# Mutating a minibinder against a Herbaspirillum flavodoxin

Our target was a flavodoxin protein from Herbaspirillum: MHNCLVVCYSRSGHTARIGKEFADLCGADLEFIDDVSSRSGPLGYLRSVYESLFHKEPRINTSGKDPGDYAVVVLGTPVWAGNMAAPMRSYLARHRMRFHRIALFCTMGGRGGDRTLEEMADLCGKAPMARIAITDAEIRRGSYRSKLQSLQSRALELEMS

Our starting binder had 63 residues: MSDEDEDRALQREVLAEEAARMIARKEDAMANPDKYKDETVDEAIDEMAERYYREVERRRRRR

Computed backbone of the complex, before any changes:
Amino acid sequence: MHNCLVVCYSRSGHTARIGKEFADLCGADLEFIDDVSSRSGPLGYLRSVYESLFHKEPRINTSGKDPGDYAVVVLGTPVWAGNMAAPMRSYLARHRMRFHRIALFCTMGGRGGDRTLEEMADLCGKAPMARIAITDAEIRRGSYRSKLQSLQSRALELEMS
Amino acid sequence: MSDEDEDRALQREVLAEEAARMIARKEDAMANPDKYKDETVDEAIDEMAERYYREVERRRRRR
């Protein structure tokens, strides 16, 4: 059994950047959720908002890593219209019964992070080991390192120093 | 503001209005659950796309 898998969905790259940095910090494996259909352009934007608001579960692709092989799965999503991205909802619906322990993060323009993380935990049926929300402004400034270190310590049950 | 900047702003305004319409639609669906049960995602997107392009074209003509 491996220690940690990071699974994230990203449209603009912000969530992917955080997921990659966290995976590097922890020596974790990394899984990206890929869209089957394009979300680019005005119609892609409208589809993304619609699916997130109406809790749709679109078709997704992954590389096929099994979250059941990991002691902790760290799940990351952008916040869209106050909700998790619809591709992350599809992933959770497909895989939640395979999770042992979970930790959560989201990226957001402003608000909605706490609600989104709470909904993810509810959908998984598990209390997360840790959860954080990182704003787009923090990403641009590079001022989120302590949040990632806190997520690492709590999710992997490390001593904080 | 350049003509290209004005057109991009116009497109963003119309997209924001469509997003607001989606929020109102969700609220209506919560209050009236049977009203939308037969609509597919593709049908909803097609309808929104038609409104978006029609409204963008309408505003371009009135600039």

The site was a mostly helical stretch of the target, with hydrophobic P42, L43, Y45, L46, V49, Y50, L53 and F54 alongside charged R47, E51 and the loop residue K56. The binder laid two helices against it. Every structure and every verdict on binding here came from prediction, with nothing measured.

Each mutant was compared with the parent sequence, the best design up to that point. Mutations always refer to the binder.

## M22L

We began in the first helix, where M22 lay against target L46, V49 and Y50. The leucine mutant ranked higher and became the parent sequence.

L22 kept V49 and Y50, while binder M48 picked up target L46. Binder I45 lost target Y50, and the salt bridge from binder D42 to target R47 disappeared. Leucine is less flexible than methionine and may have filled this hydrophobic spot at a lower entropic cost.

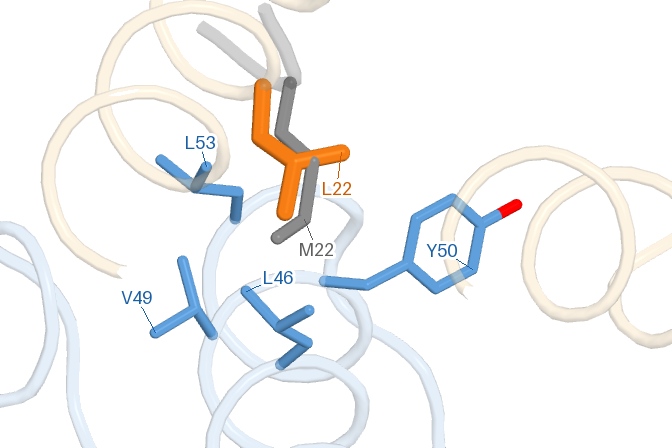
M22L beside target L46, V49, Y50 and L53, with the old side chain gray, the new one orange and the target's residues blue. In every panel, a dashed line is a polar contact in that particular model; the description keeps to bonds found in a majority of the models.

## K26R and A44F

Binder K26 touched target L53 and F54 and hydrogen-bonded to the L53 backbone; A44, in the second helix, touched target Y50. Changing both gave a lower rank.

Both new residues kept those contacts, but R26 sat near target R115. Repulsion between the positive charges could have been responsible, as could the bulk of F44.

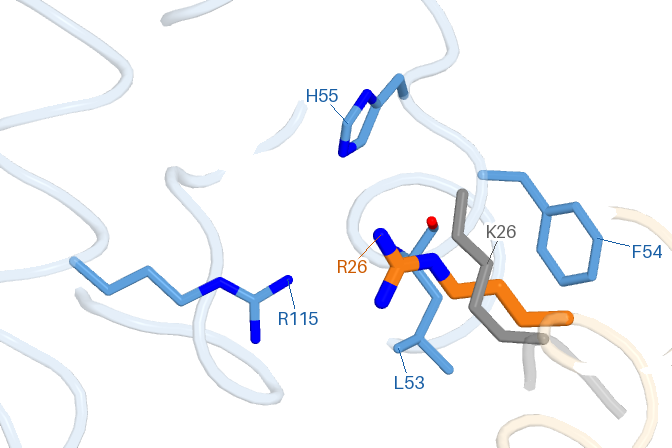
K26R with target L53, F54, H55 and R115.

## L15I and A49L

At the other end of the site, binder L15 met target P42, Y45 and L46, and A49 met target L43. This pair ranked below the parent sequence.

The new side chains had the same partners and the salt bridge returned, but binder Y53 lost target L43. Perhaps the larger L49 displaced it, or isoleucine's branching suited the first helix less well.

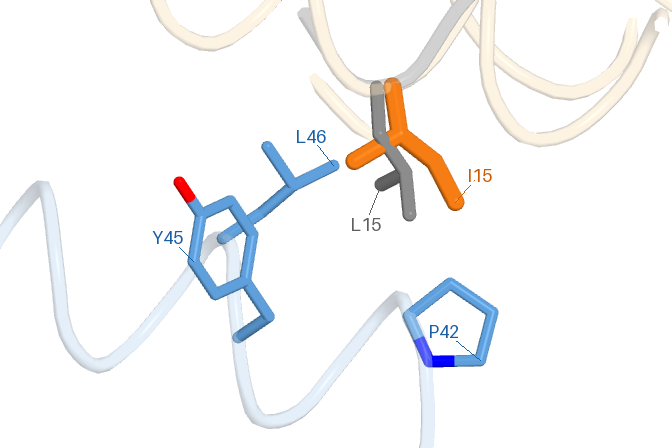
L15I with target P42, Y45 and L46.

## K26E and A44G

Next, the lysine at target L53 and F54 became glutamate, and the alanine at target Y50 became glycine. The rank fell a long way.

The prediction could not place this mutant reliably. Glutamate cannot donate lysine's hydrogen bond, and glycine removes a contact surface and tends to weaken helices, so either could have done harm.

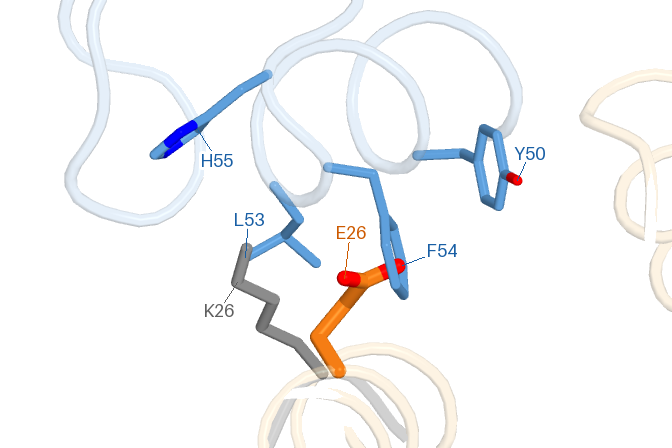
K26E, laid onto the parent's pose, with target Y50, L53, F54 and H55.

## E18F and I23V

In the first helix, E18 rested on target L46 and I23 on target L53. With phenylalanine and valine there, the mutant ranked far higher, and we carried both forward.

Each kept its partner. Binder L22 regained target L46, A29 reached target F54, and the loop residue E39 hydrogen-bonded to target Y50, although V41 lost target K56. An aromatic ring plausibly covered L46 better than a charged glutamate, but this mutant alone could not apportion the credit.

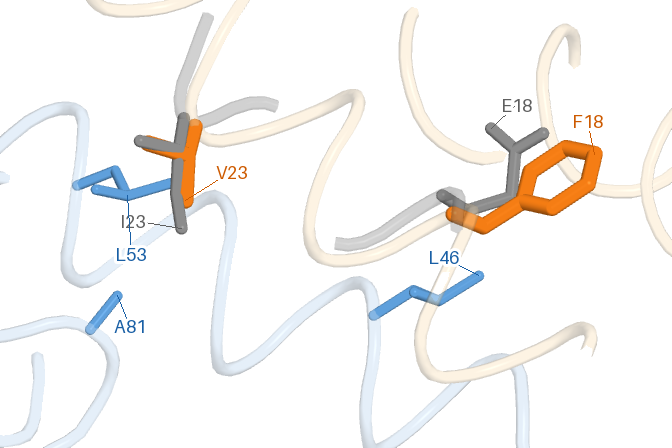
I23V and E18F with target L46, L53 and A81.

## L22V and I45Y

Binder L22 now spanned target L46, V49 and Y50, while I45, from the second helix, touched target L46 and R47. Mutating them together sent the design far down the ranking.

No dependable complex emerged. Valine may have been too short to span the patch, or tyrosine too large for its place.

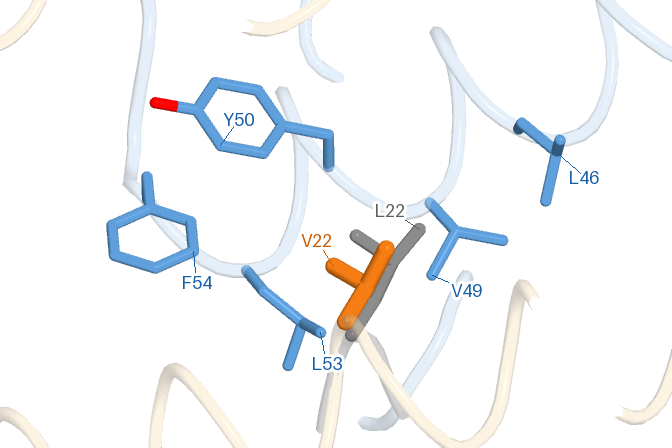
L22V with target L46, V49, Y50, L53 and F54.

## F18K and E39M

Here the mutations replaced the ring on target L46 and the glutamate hydrogen-bonded to target Y50. The mutant ranked much lower.

Its position on the target was uncertain. Lysine put a charge back beside a hydrophobic residue, and methionine gave up the carboxylate; both were plausible costs.

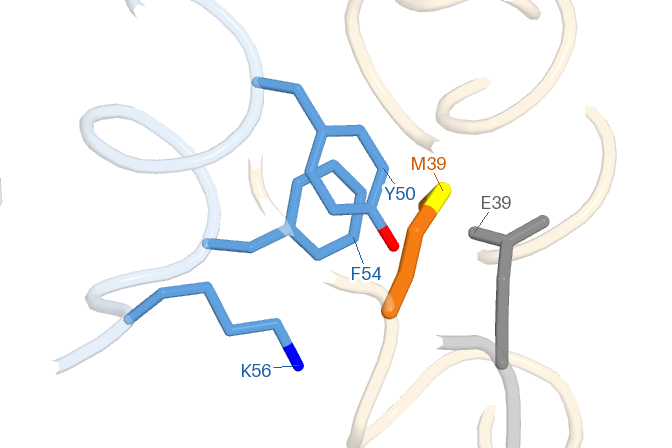
E39M, superposed on the parent's pose, with target Y50, F54 and K56.

## A19V

A19, in the first helix, only grazed target Y45, L46 and V49. Valine left the rank essentially unchanged, so alanine stayed.

V19 made fuller contact with Y45 and V49. There was apparently room for a little more side chain, but no reward for it.

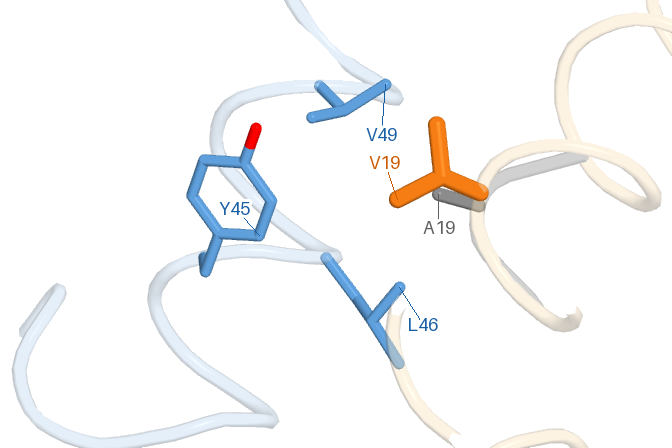
A19V with target Y45, L46 and V49.

## V41L

Early in the second helix, V41 nestled against target R47, Y50 and E51. Leucine, just one carbon larger, ranked far lower.

L41 retained only Y50. Binder I45 shifted from target L46 toward Y50, and E39 no longer lay against that ring. The longer side chain probably did not fit and disturbed its neighbours.

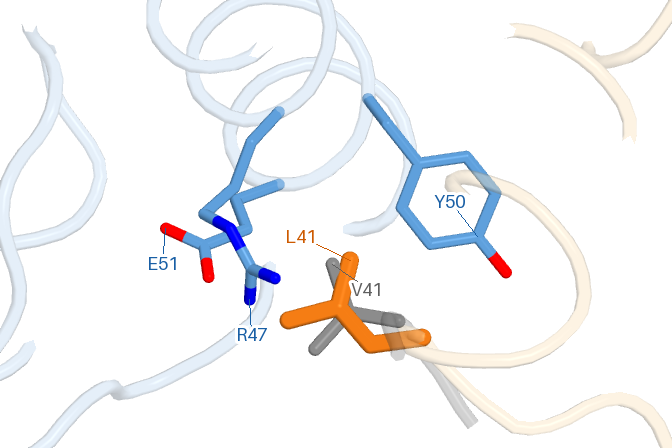
V41L with target R47, Y50 and E51.

## A44V and D46A

Binder A44 still touched target Y50, whereas binder D46, in the same helix, had no lasting target contact. This mutant ranked higher and took over as the parent sequence.

V44 stayed on Y50 and A46 remained out of contact, so the contacts explained little. Valine may have covered the ring better, or alanine may have steadied the helix, which it favors more than aspartate does.

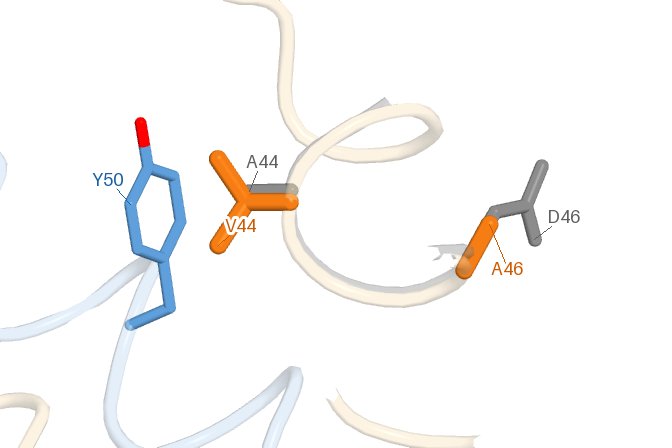
A44V and D46A with target Y50.

## V23I

Binder V23 was by now just brushing target L53. Restoring isoleucine made no real difference to the rank, and we kept valine.

I23 sat more firmly on L53. That indifference suggested that E18F had supplied most of the gain when the two positions changed together.

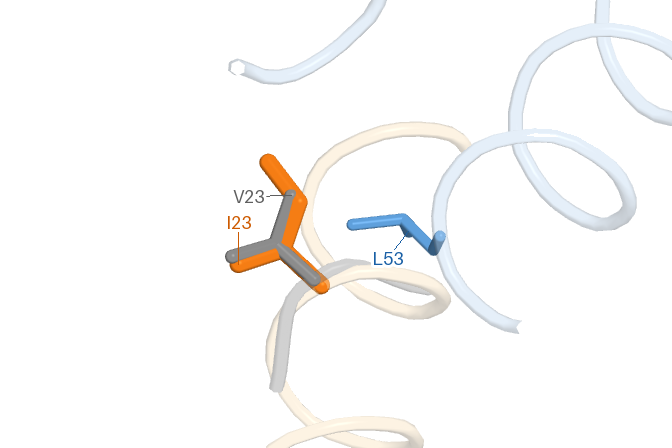
V23I with target L53.

## L15F and A19L

Binder L15 lay on target P42, Y45 and L46, with A19 skimming the surface one turn along. Enlarging both produced a much lower rank.

F15 kept all three partners and L19 engaged target Y45, L46 and V49, but binder I45 lost target L46. The combined bulk may have wedged the second helix away.

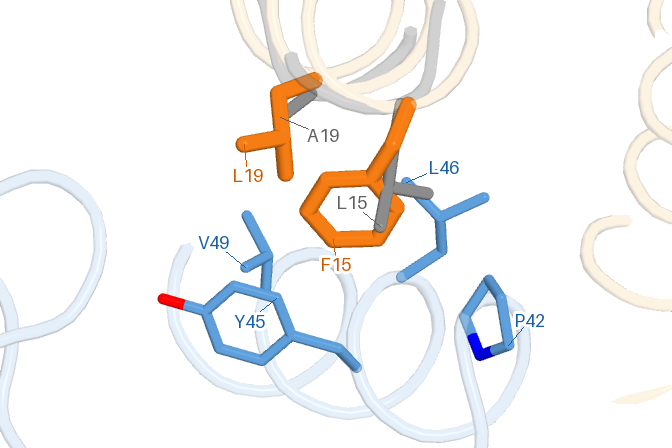
L15F and A19L with target P42, Y45, L46 and V49.

## L22K and Y53W

These mutations replaced the leucine on target L46, V49 and Y50 and the second-helix tyrosine on target P42 and L43. The result ranked far beneath the parent sequence.

The model found no convincing arrangement. Burying lysine among hydrophobic residues was a likely penalty, though tryptophan may have contributed.

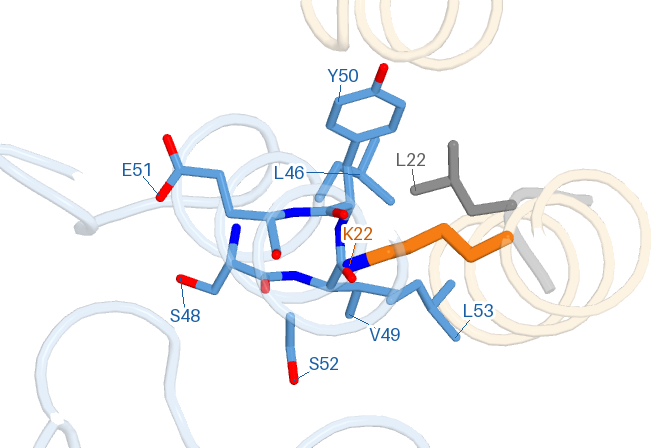
L22K, placed on the parent's pose, with target L46 and S48 through L53.

## I45W

Binder I45, against target L46 and R47, was then changed alone. With tryptophan, the rank dropped sharply.

W45 traded L46 for target L43, binder Y52 gained both, and target R47 lost binder V41 and its salt bridge with D42. A large ring seemed to force the second helix to repack, which would also fit the mutant containing I45Y.

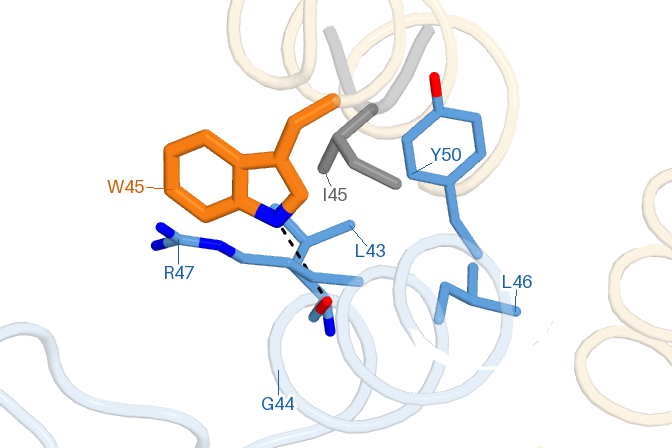
I45W with target L43, G44, L46, R47 and Y50.

## R25F and Y52G

Binder R25 leaned on target F54 at one end of the site, and Y52 on target P42 at the other. The double mutant ranked much lower.

No trustworthy binding mode was predicted. Glycine removed a ring and may have loosened the second helix, but the effect of F25 could not be separated out.

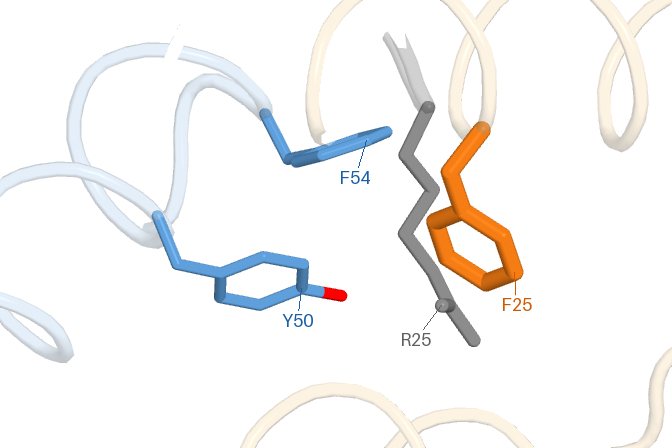
R25F with target Y50 and F54.

## D42S

Binder D42 formed the salt bridge with target R47. The serine mutant ranked about level with the parent sequence, which we retained.

S42 held no persistent target contact. The bridge apparently added little, perhaps because water competed for both charges.

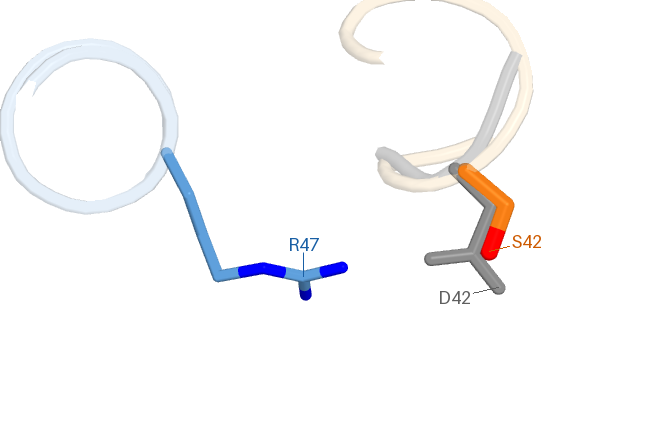
D42S with target R47.

## V41A and A49D

Binder V41 touched target R47, Y50, E51 and K56, and A49 touched target L43. The rank hardly moved, and neither mutation was kept.

A41 held all but K56, which gained a backbone hydrogen bond with binder E39. D49 still touched L43, perhaps with its charge facing water. Unless the two effects cancelled, position 41 accepted shrinking better than it had accepted growth.

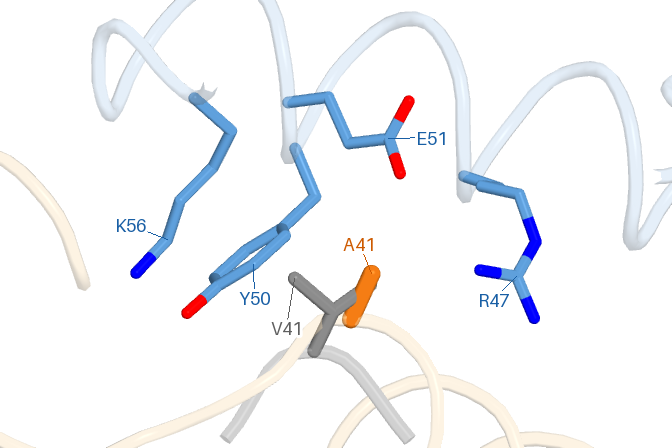
V41A with target R47, Y50, E51 and K56.

## The best design

The best design carried E18F, M22L, I23V, A44V and D46A. It ranked far higher than the start, with a confidently predicted interface.

Its sequence was: MSDEDEDRALQREVLAEFAARLVARKEDAMANPDKYKDETVDEVIAEMAERYYREVERRRRRR

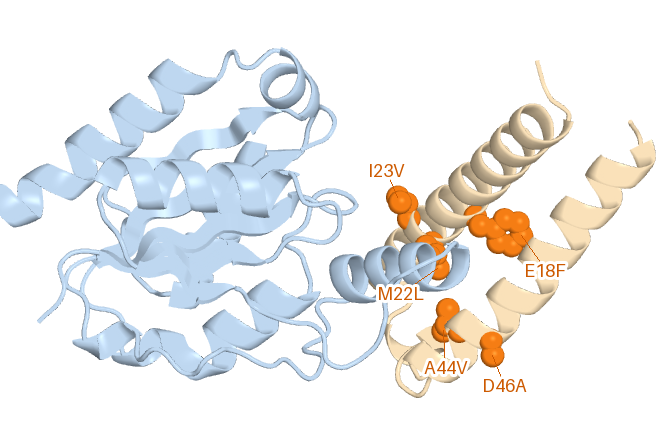
The final complex, with the target pale blue, the binder pale orange and side chains that differ from the start as orange spheres.

## What this target wanted

The predictions favored hydrophobic cover over target L46, V49 and Y50, with leucine at binder position 22 and, most likely, phenylalanine at 18. Around target R47 and Y50 they favored compact side chains: valine or alanine at 41, isoleucine at 45 and possibly valine at 44.

In the models, binder L15, Y52 and Y53 covered the end around target P42, while R25, K26 and A29 met target F54. Binder K26 and E39 supplied hydrogen bonds to the target's L53 backbone and Y50. These residues were never mutated singly, so their individual worth remained uncertain.

The clearest things to avoid were leucine at binder 41 and tryptophan at 45. Paired mutations also cautioned against charge at 18 or 22, glycine at 44 or 52, and enlarging 15 and 19 together. Extra contact at 19 or 23 and the salt bridge from 42 made little difference: predicted binding seemed to depend more on how well side chains fitted than on how much they touched.